# A helical minibinder against a YjgF family protein

The starting design is a 90-residue minibinder that lays two helices, joined by a loop, across a mostly helical face of its target, a putative translation initiation inhibitor of the YjgF family. All structures and binding outcomes here are computed predictions, not laboratory measurements.

Target sequence: MSTIQRIQTGPRMSKIVIHSGVVYLSGQTASGGEFASGNITEQTQAVLAKIDNLLAEAGSDKTRILSTTIYLKTMEDFATMNVAWESWINPEHTPARATVQALMASPDLRVEMSVVAACD

Starting binder sequence: DPASEQEEGESDEEYDGRLQRYIRWLEYLYRKARAAIREVQRMKANGEGSLTPAQLESEIQNLENLLRLFKRRGQDARRALRENRRRMGR

Backbone model:
């Protein structure tokens, strides 16, 4: 019987939810950090760093990501976001990925990522 | 750059192969960054989209920083490859 583990739980959500060997991260943005108003490269790198930290806390890592949905404020940022993503991802362990345009909670935010990964 | 360092338990032959793959990957990233710069420059020249010229220029600057990073990492990896091949007598 699998339990549900929740890490960094707040009043609206948990940043990490683990069930049956699968990790679900809440949507990650550059919000609350140095680069919350940065350009797309700075924001993407900040988001990817947060994902690294959350996955490590969950006993996972970026090579175990199963699925990523990327939300961009404008598709004009697609090529530049991809440079930062491809420099970060392991090319032998790329996840399933979708990228779509969407408005985010704050007007300064240009990228958000929702990640699902495997863990032990 | 940790990617240019020999890993624990990695043979010199395995290290040689991994460095070669890493160098090719950095060359790929360099080409991707250059292509992204050309696309952003095109958007700036045409006045297309919702981003201002200042925002587009900031994006170009960060992409150029990434180009320099990929080039520096490539130089380090090539140096490591030459040193490892010298150790192997090649």
């Amino acid at each position: 019987m699998s339990t549900i583990q929740r890490i960094q739980t707040g009043p609206r959500m948990s940043k990490i939810v683990i069930h049956s060997g699968v990790v679900y991260l809440s949507g990650q943005t550059a919000s609350g950090g140095e680069f919350a108003s940065g350009n797309i490269t700075e924001q993407t790198q900040a988001v990817l760093a947060k994902i690294d930290n959350l996955l490590a806390e969950a006993g996972s890592d970026k090579t175990r990501i199963l699925s990523t949905t990327i939300y961009l404020k404008t598709m004009e940022d697609f090529a530049t976001m991809n440079v930062a993503w491809e420099s970060w991802i392991n090319p032998e362990h790329t996840p399933a990925r979708a990228t779509v345009q969407a408005l985010m909670a704050s007007p300064d935010l240009r990228v958000e990522m929702s990640v699902v990964a495997a863990c032990d | 750059d940790p990617a240019s360092e020999q890993e624990e338990g990695e043979s010199d032959e395995e290290y040689d192969g991994r460095l070669q793959r890493y160098i090719r990957w950095l060359e790929y990233l360099y080409r991707k960054a250059r292509a992204a710069i050309r696309e952003v420059q095109r958007m700036k020249a045409n006045g297309e989209g919702s981003l201002t010229p200042a925002q587009l220029e900031s994006e170009i600057q960060n992409l150029e920083n990434l180009l320099r990073l990929f080039k520096r990492r490539g130089q380090d990896a090539r140096r490591a490859l030459r040193e490892n091949r010298r150790r192997m007598g090649r």

On the binder's first helix, Y28, L29 and K32 gather around target E86, while A36 rests on target A79. The loop hydrogen-bonds to target E76. The second helix runs from target N39 past T80 and V83 to S87. Each candidate makes one swap in the reference, the best binder so far.

## Where the two helices meet the target

Does L63N, in the second helix, enhance binding? No, it is predicted to reduce binding. Leucine packs against target T80 and V83, whereas asparagine leaves the binder without a reliable placement. A polar amide probably suits this partly greasy patch poorly.

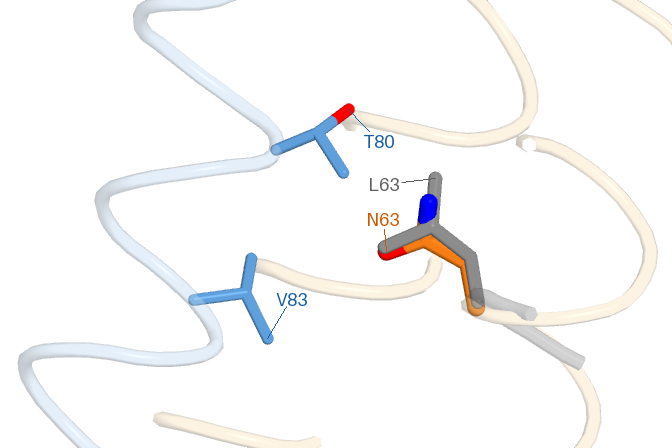
L63N beside target T80 and V83, with the old side chain gray, the new one orange and target residues blue. Only one of the repeated predictions is pictured each time, with dashes for its possible hydrogen bonds; the text follows the consensus of the predictions, so the two can differ.

Is predicted binding up, down or flat after Y28W, in the first helix? Down. Tyrosine both lies against target E86 and hydrogen-bonds to it. With tryptophan the docking is uncertain, so either the missing hydroxyl or the larger ring could be responsible.

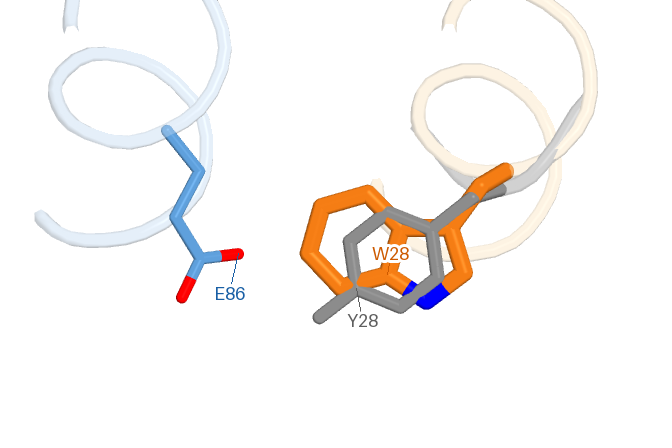
Y28W beside target E86.

Does E59F, in the second helix, gain or lose affinity? It loses a great deal of predicted affinity. Glutamate leans on target I40 and T80, close to the like charge of target D77. Phenylalanine removes that repulsion, yet no dependable arrangement emerges, suggesting that the ring is too bulky here.

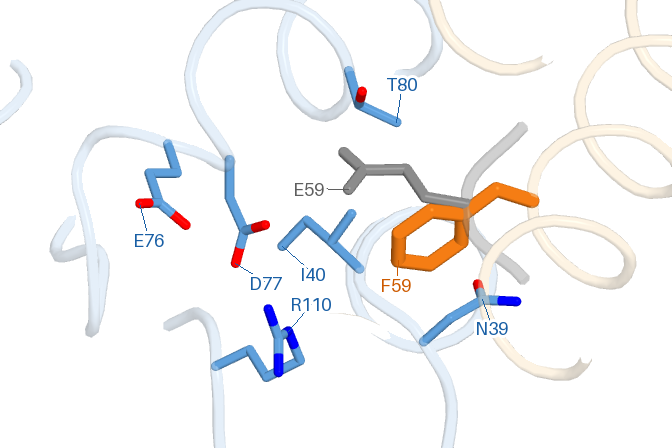
E59F among target N39, I40, E76, D77, T80 and R110.

How does L63S alter the interaction? The modelled interaction is diminished. As with asparagine, the binder cannot be placed with confidence. Serine is probably too small and polar to replace leucine against target T80 and V83.

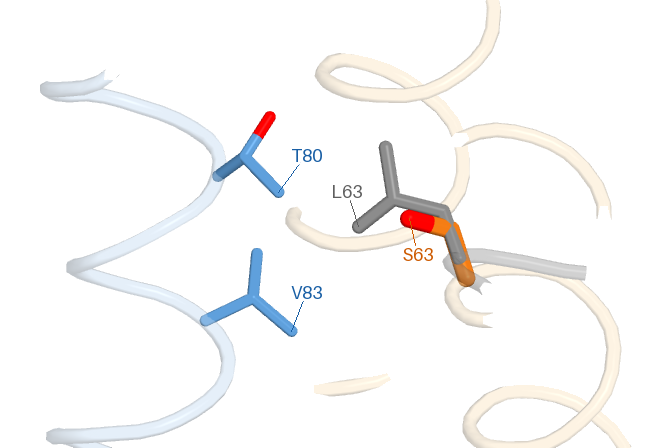
L63S beside target T80 and V83.

## The second helix and the loop

Does L66Y damage the interface? No, it is predicted to benefit binding greatly, and this candidate becomes the reference. Leucine only grazes target T41, Q45 and V83. Tyrosine settles against target V83, A84 and S87 and hydrogen-bonds to Q45. Binder L29 loses its contact with target S87, but filling an underused space while reaching a polar partner apparently outweighs that.

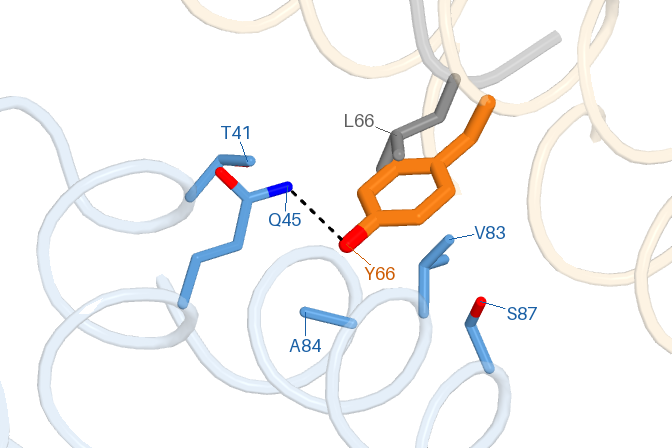
L66Y among target T41, Q45, V83, A84 and S87.

Is L63Y an upgrade or a downgrade? A downgrade in predicted binding. Tyrosine keeps the contact with target V83 and trades packing on T80 for a hydrogen bond. Binder E7, R18 and R73 pick up contacts, but binder Y28 loses its hold on target E86, and binder S50 its backbone bond to target E76. The larger ring may shift how the binder sits.

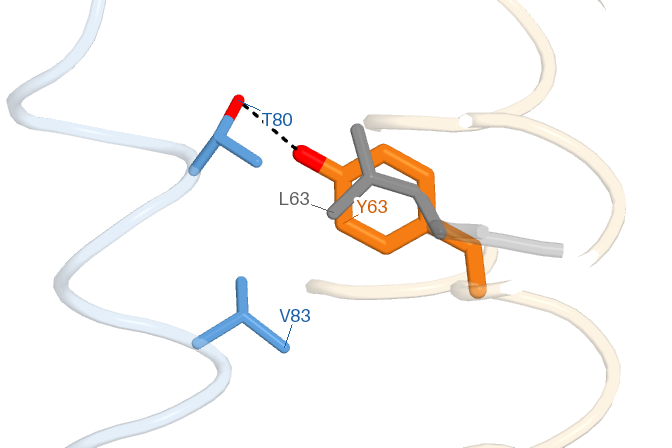
L63Y beside target T80 and V83.

Does Y66H enhance binding? No, predicted binding falls sharply. Histidine still touches target V83 but gives up the bond to Q45 and the packing on A84 and S87, probably because its ring reaches less far. A new salt bridge from binder E59 to target R110 does not compensate.

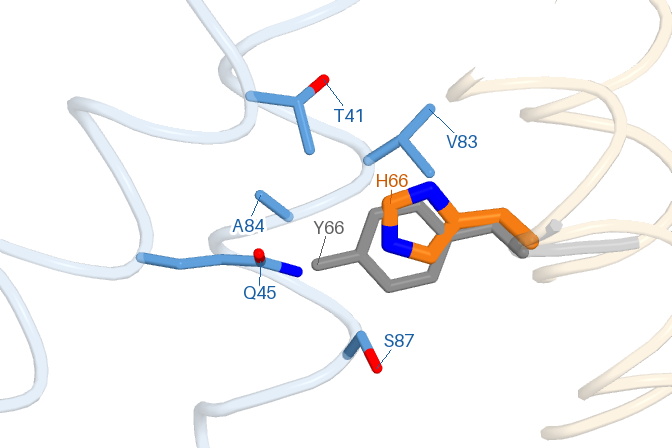
Y66H among target T41, Q45, V83, A84 and S87.

Up, down or flat: where does computed binding go after S50D, in the loop? Down. Serine holds target E76 through backbone and side-chain hydrogen bonds. Aspartate loses these and brings a negative charge close to that glutamate, which seems to cost more than its new salt bridge with target R110 returns.

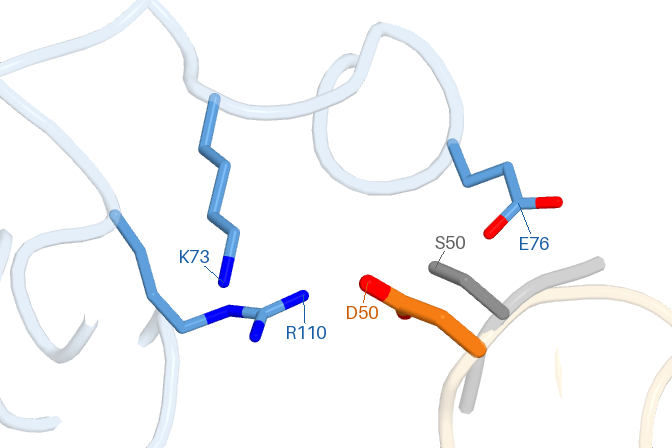
S50D near target K73, E76 and R110.

Does Y66Q gain or lose affinity against the reference? It is predicted to lose heavily. Glutamine merely brushes the site that tyrosine fills and makes no hydrogen bond to target Q45. Elsewhere, binder W25 leaves target E86, and both it and binder L29 meet target S87. A flexible polar side chain appears to be no substitute for the hydroxyl-tipped ring.

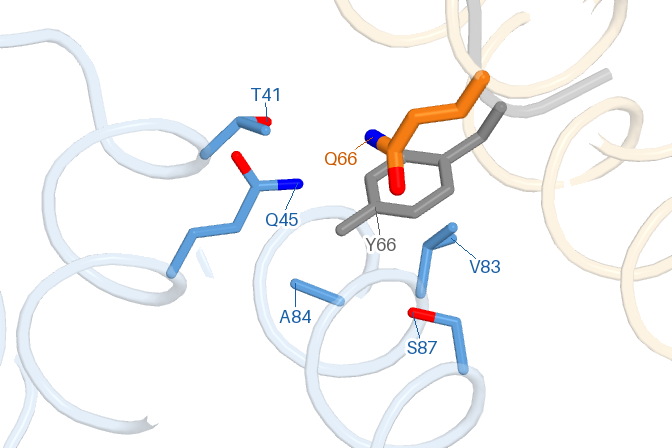
Y66Q among target T41, Q45, V83, A84 and S87.

What does E59D do to the interaction? The modelled interaction is greatly enhanced, and the swap joins Y66 in the reference. Before the swap, glutamate rests on target N39 and I40 and hydrogen-bonds to T41 and the I40 backbone. Aspartate exchanges these contacts for a salt bridge with target R110, despite lying near D77, and binder L29 regains target S87. The charge is unchanged, so the shorter side chain may simply fit better.

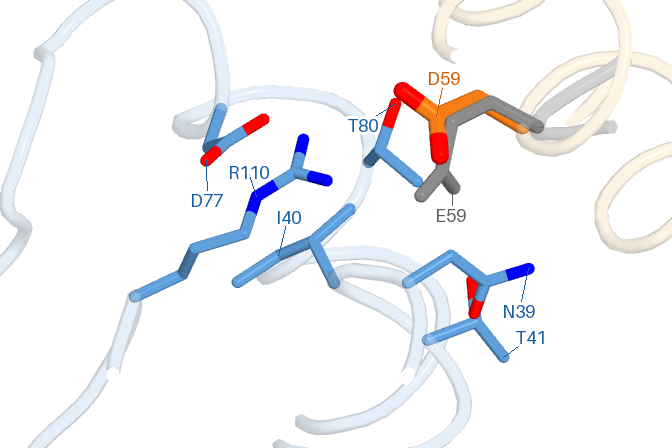
E59D among target N39, I40, T41, D77, T80 and R110.

## The centre and the rim

Does A36V, in the first helix, harm the interface? No, predicted binding holds about level, and the reference keeps alanine. Valine extends the contact from target A79 to T80 and V83. However, binder L29 and A33 lose their packing on target S87 and V83 respectively, and binder D59 loses its salt bridge. Gains and losses plausibly cancel.

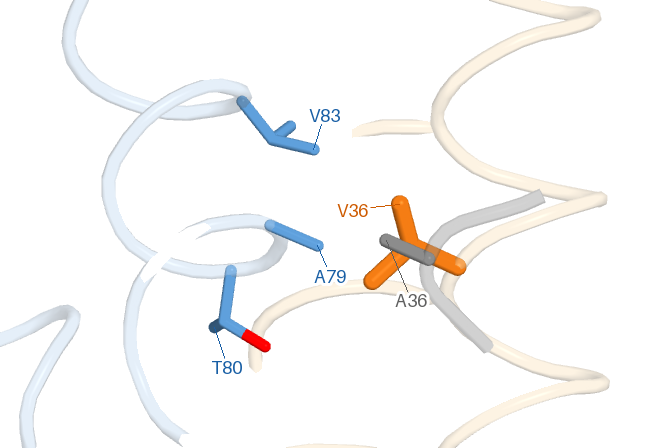
A36V beside target A79, T80 and V83.

Is D59P an upgrade or a downgrade? Neither; it is a sideways move in predicted binding, so aspartate stays. Proline gives up the bridge to target R110 and nestles against N39, I40 and T80. Binder L51 and S58 gain contacts, while binder F70 leaves target V83. That proline matches aspartate suggests compactness matters more here than the salt bridge itself.

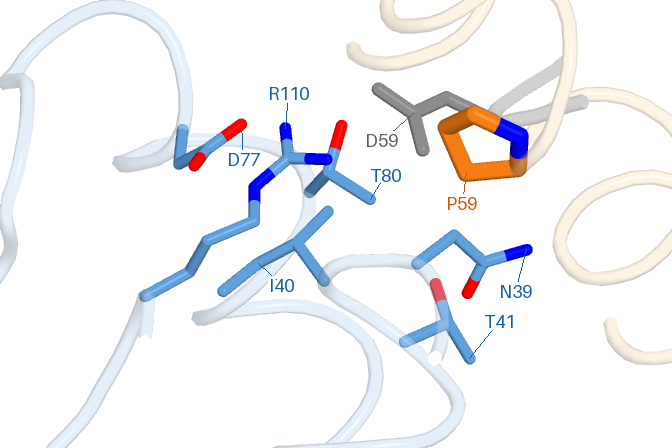
D59P among target N39, I40, T41, D77, T80 and R110.

Does R21P, in the first helix, enhance binding? No, predicted binding is essentially unaltered, and the reference stands. Arginine's salt bridge with target E92 disappears, proline finds no lasting partner, and binder W25 and A33 lose some packing. The contacts do not explain why this costs so little.

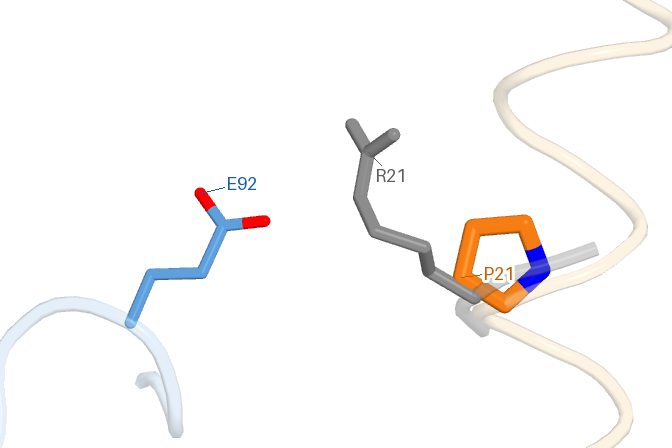
R21P near target E92.

Is expected binding up, down or flat after A36K? Far down. Lysine touches target A79 as alanine does, but binder Y28 lets go of target E86, and binder L29 of target S87, even as binder R73 gains hydrogen bonds to that serine. A long, charged side chain in this close-fitting spot may push the first helix out of position.

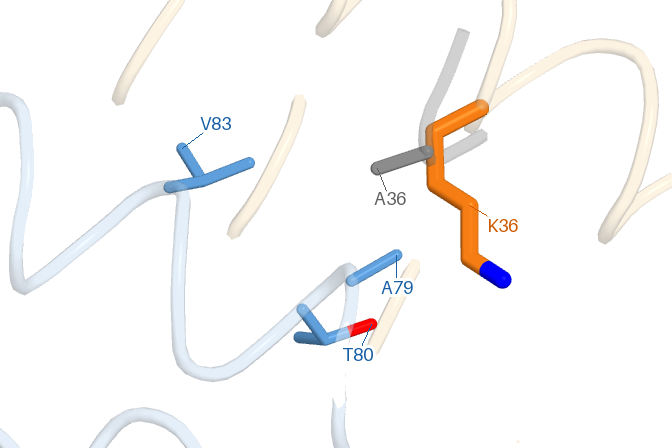
A36K beside target A79, T80 and V83.

## The patch around target N39 and T41

Does N62D, in the second helix, gain or lose affinity? Neither; predicted affinity is roughly conserved, and the swap is not kept. Like asparagine, the similarly shaped aspartate hydrogen-bonds to target N39 and rests on T41. Its charge lies near target E42 with no evident penalty.

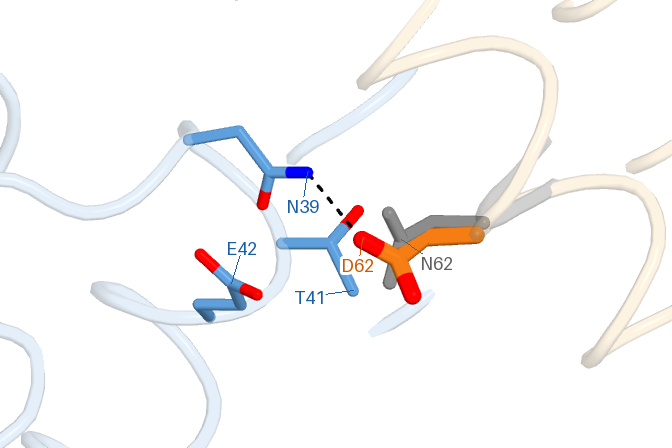
N62D beside target N39, T41 and E42.

How does N62S alter the interaction? The computed interaction is enhanced, and this candidate becomes the reference. Serine keeps the bond to target N39 and the packing on T41. Nearby, binder L51 now meets target T74, and binder S58 gains a backbone hydrogen bond to target N39. The smaller side chain may let the loop and adjoining helix settle closer.

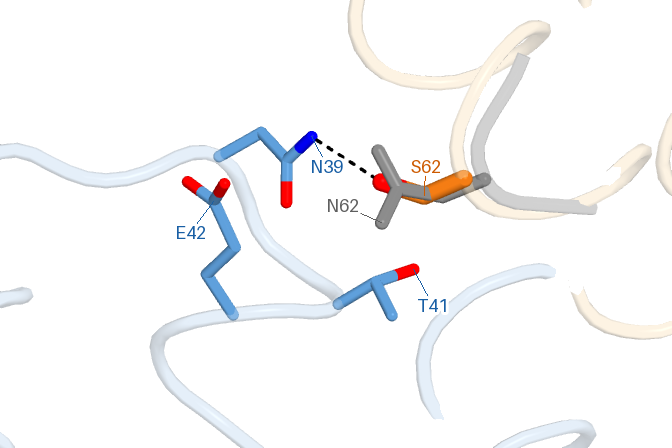
N62S beside target N39, T41 and E42.

## The whole interface

The best design overall carries E59D, N62S and L66Y. It is predicted to bind far better than the start, with a confidently modelled interface.

Final binder sequence: DPASEQEEGESDEEYDGRLQRYIRWLEYLYRKARAAIREVQRMKANGEGSLTPAQLESDIQSLENYLRLFKRRGQDARRALRENRRRMGR

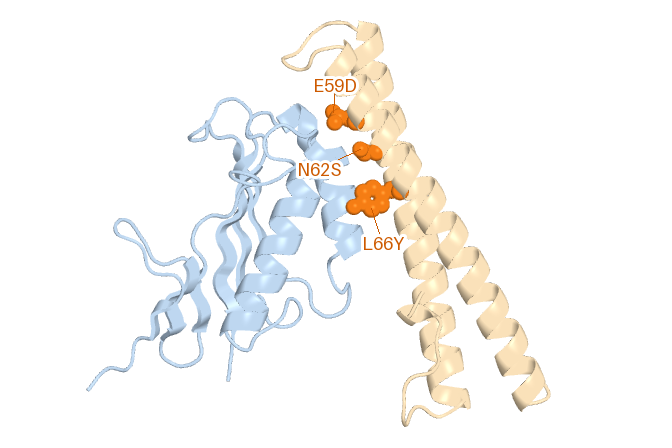
The final complex, with the target pale blue, the binder pale orange and side chains that differ from the start as orange spheres.

On the binder's second helix, the predictions favor tyrosine at 66, covering target V83, A84 and S87 while reaching Q45, and leucine at 63 against target T80 and V83. They favor compact residues nearer the loop: aspartate or proline at 59, and serine at 62 to bond with target N39. The target's acidic residues call for hydrogen-bond donors, with binder S50 facing target E76 and binder Y28 facing target E86, beside the salt bridge from binder K32. Binder position 36 does best small and nonpolar, as alanine or valine.

In the binder, the predictions argue against leucine, histidine or glutamine at 66, small polar residues or tyrosine at 63, phenylalanine or glutamate at 59, aspartate at 50, lysine at 36 and tryptophan at 28. Across this surface, they tend to reward a side chain that fits its space over one that merely adds a salt bridge.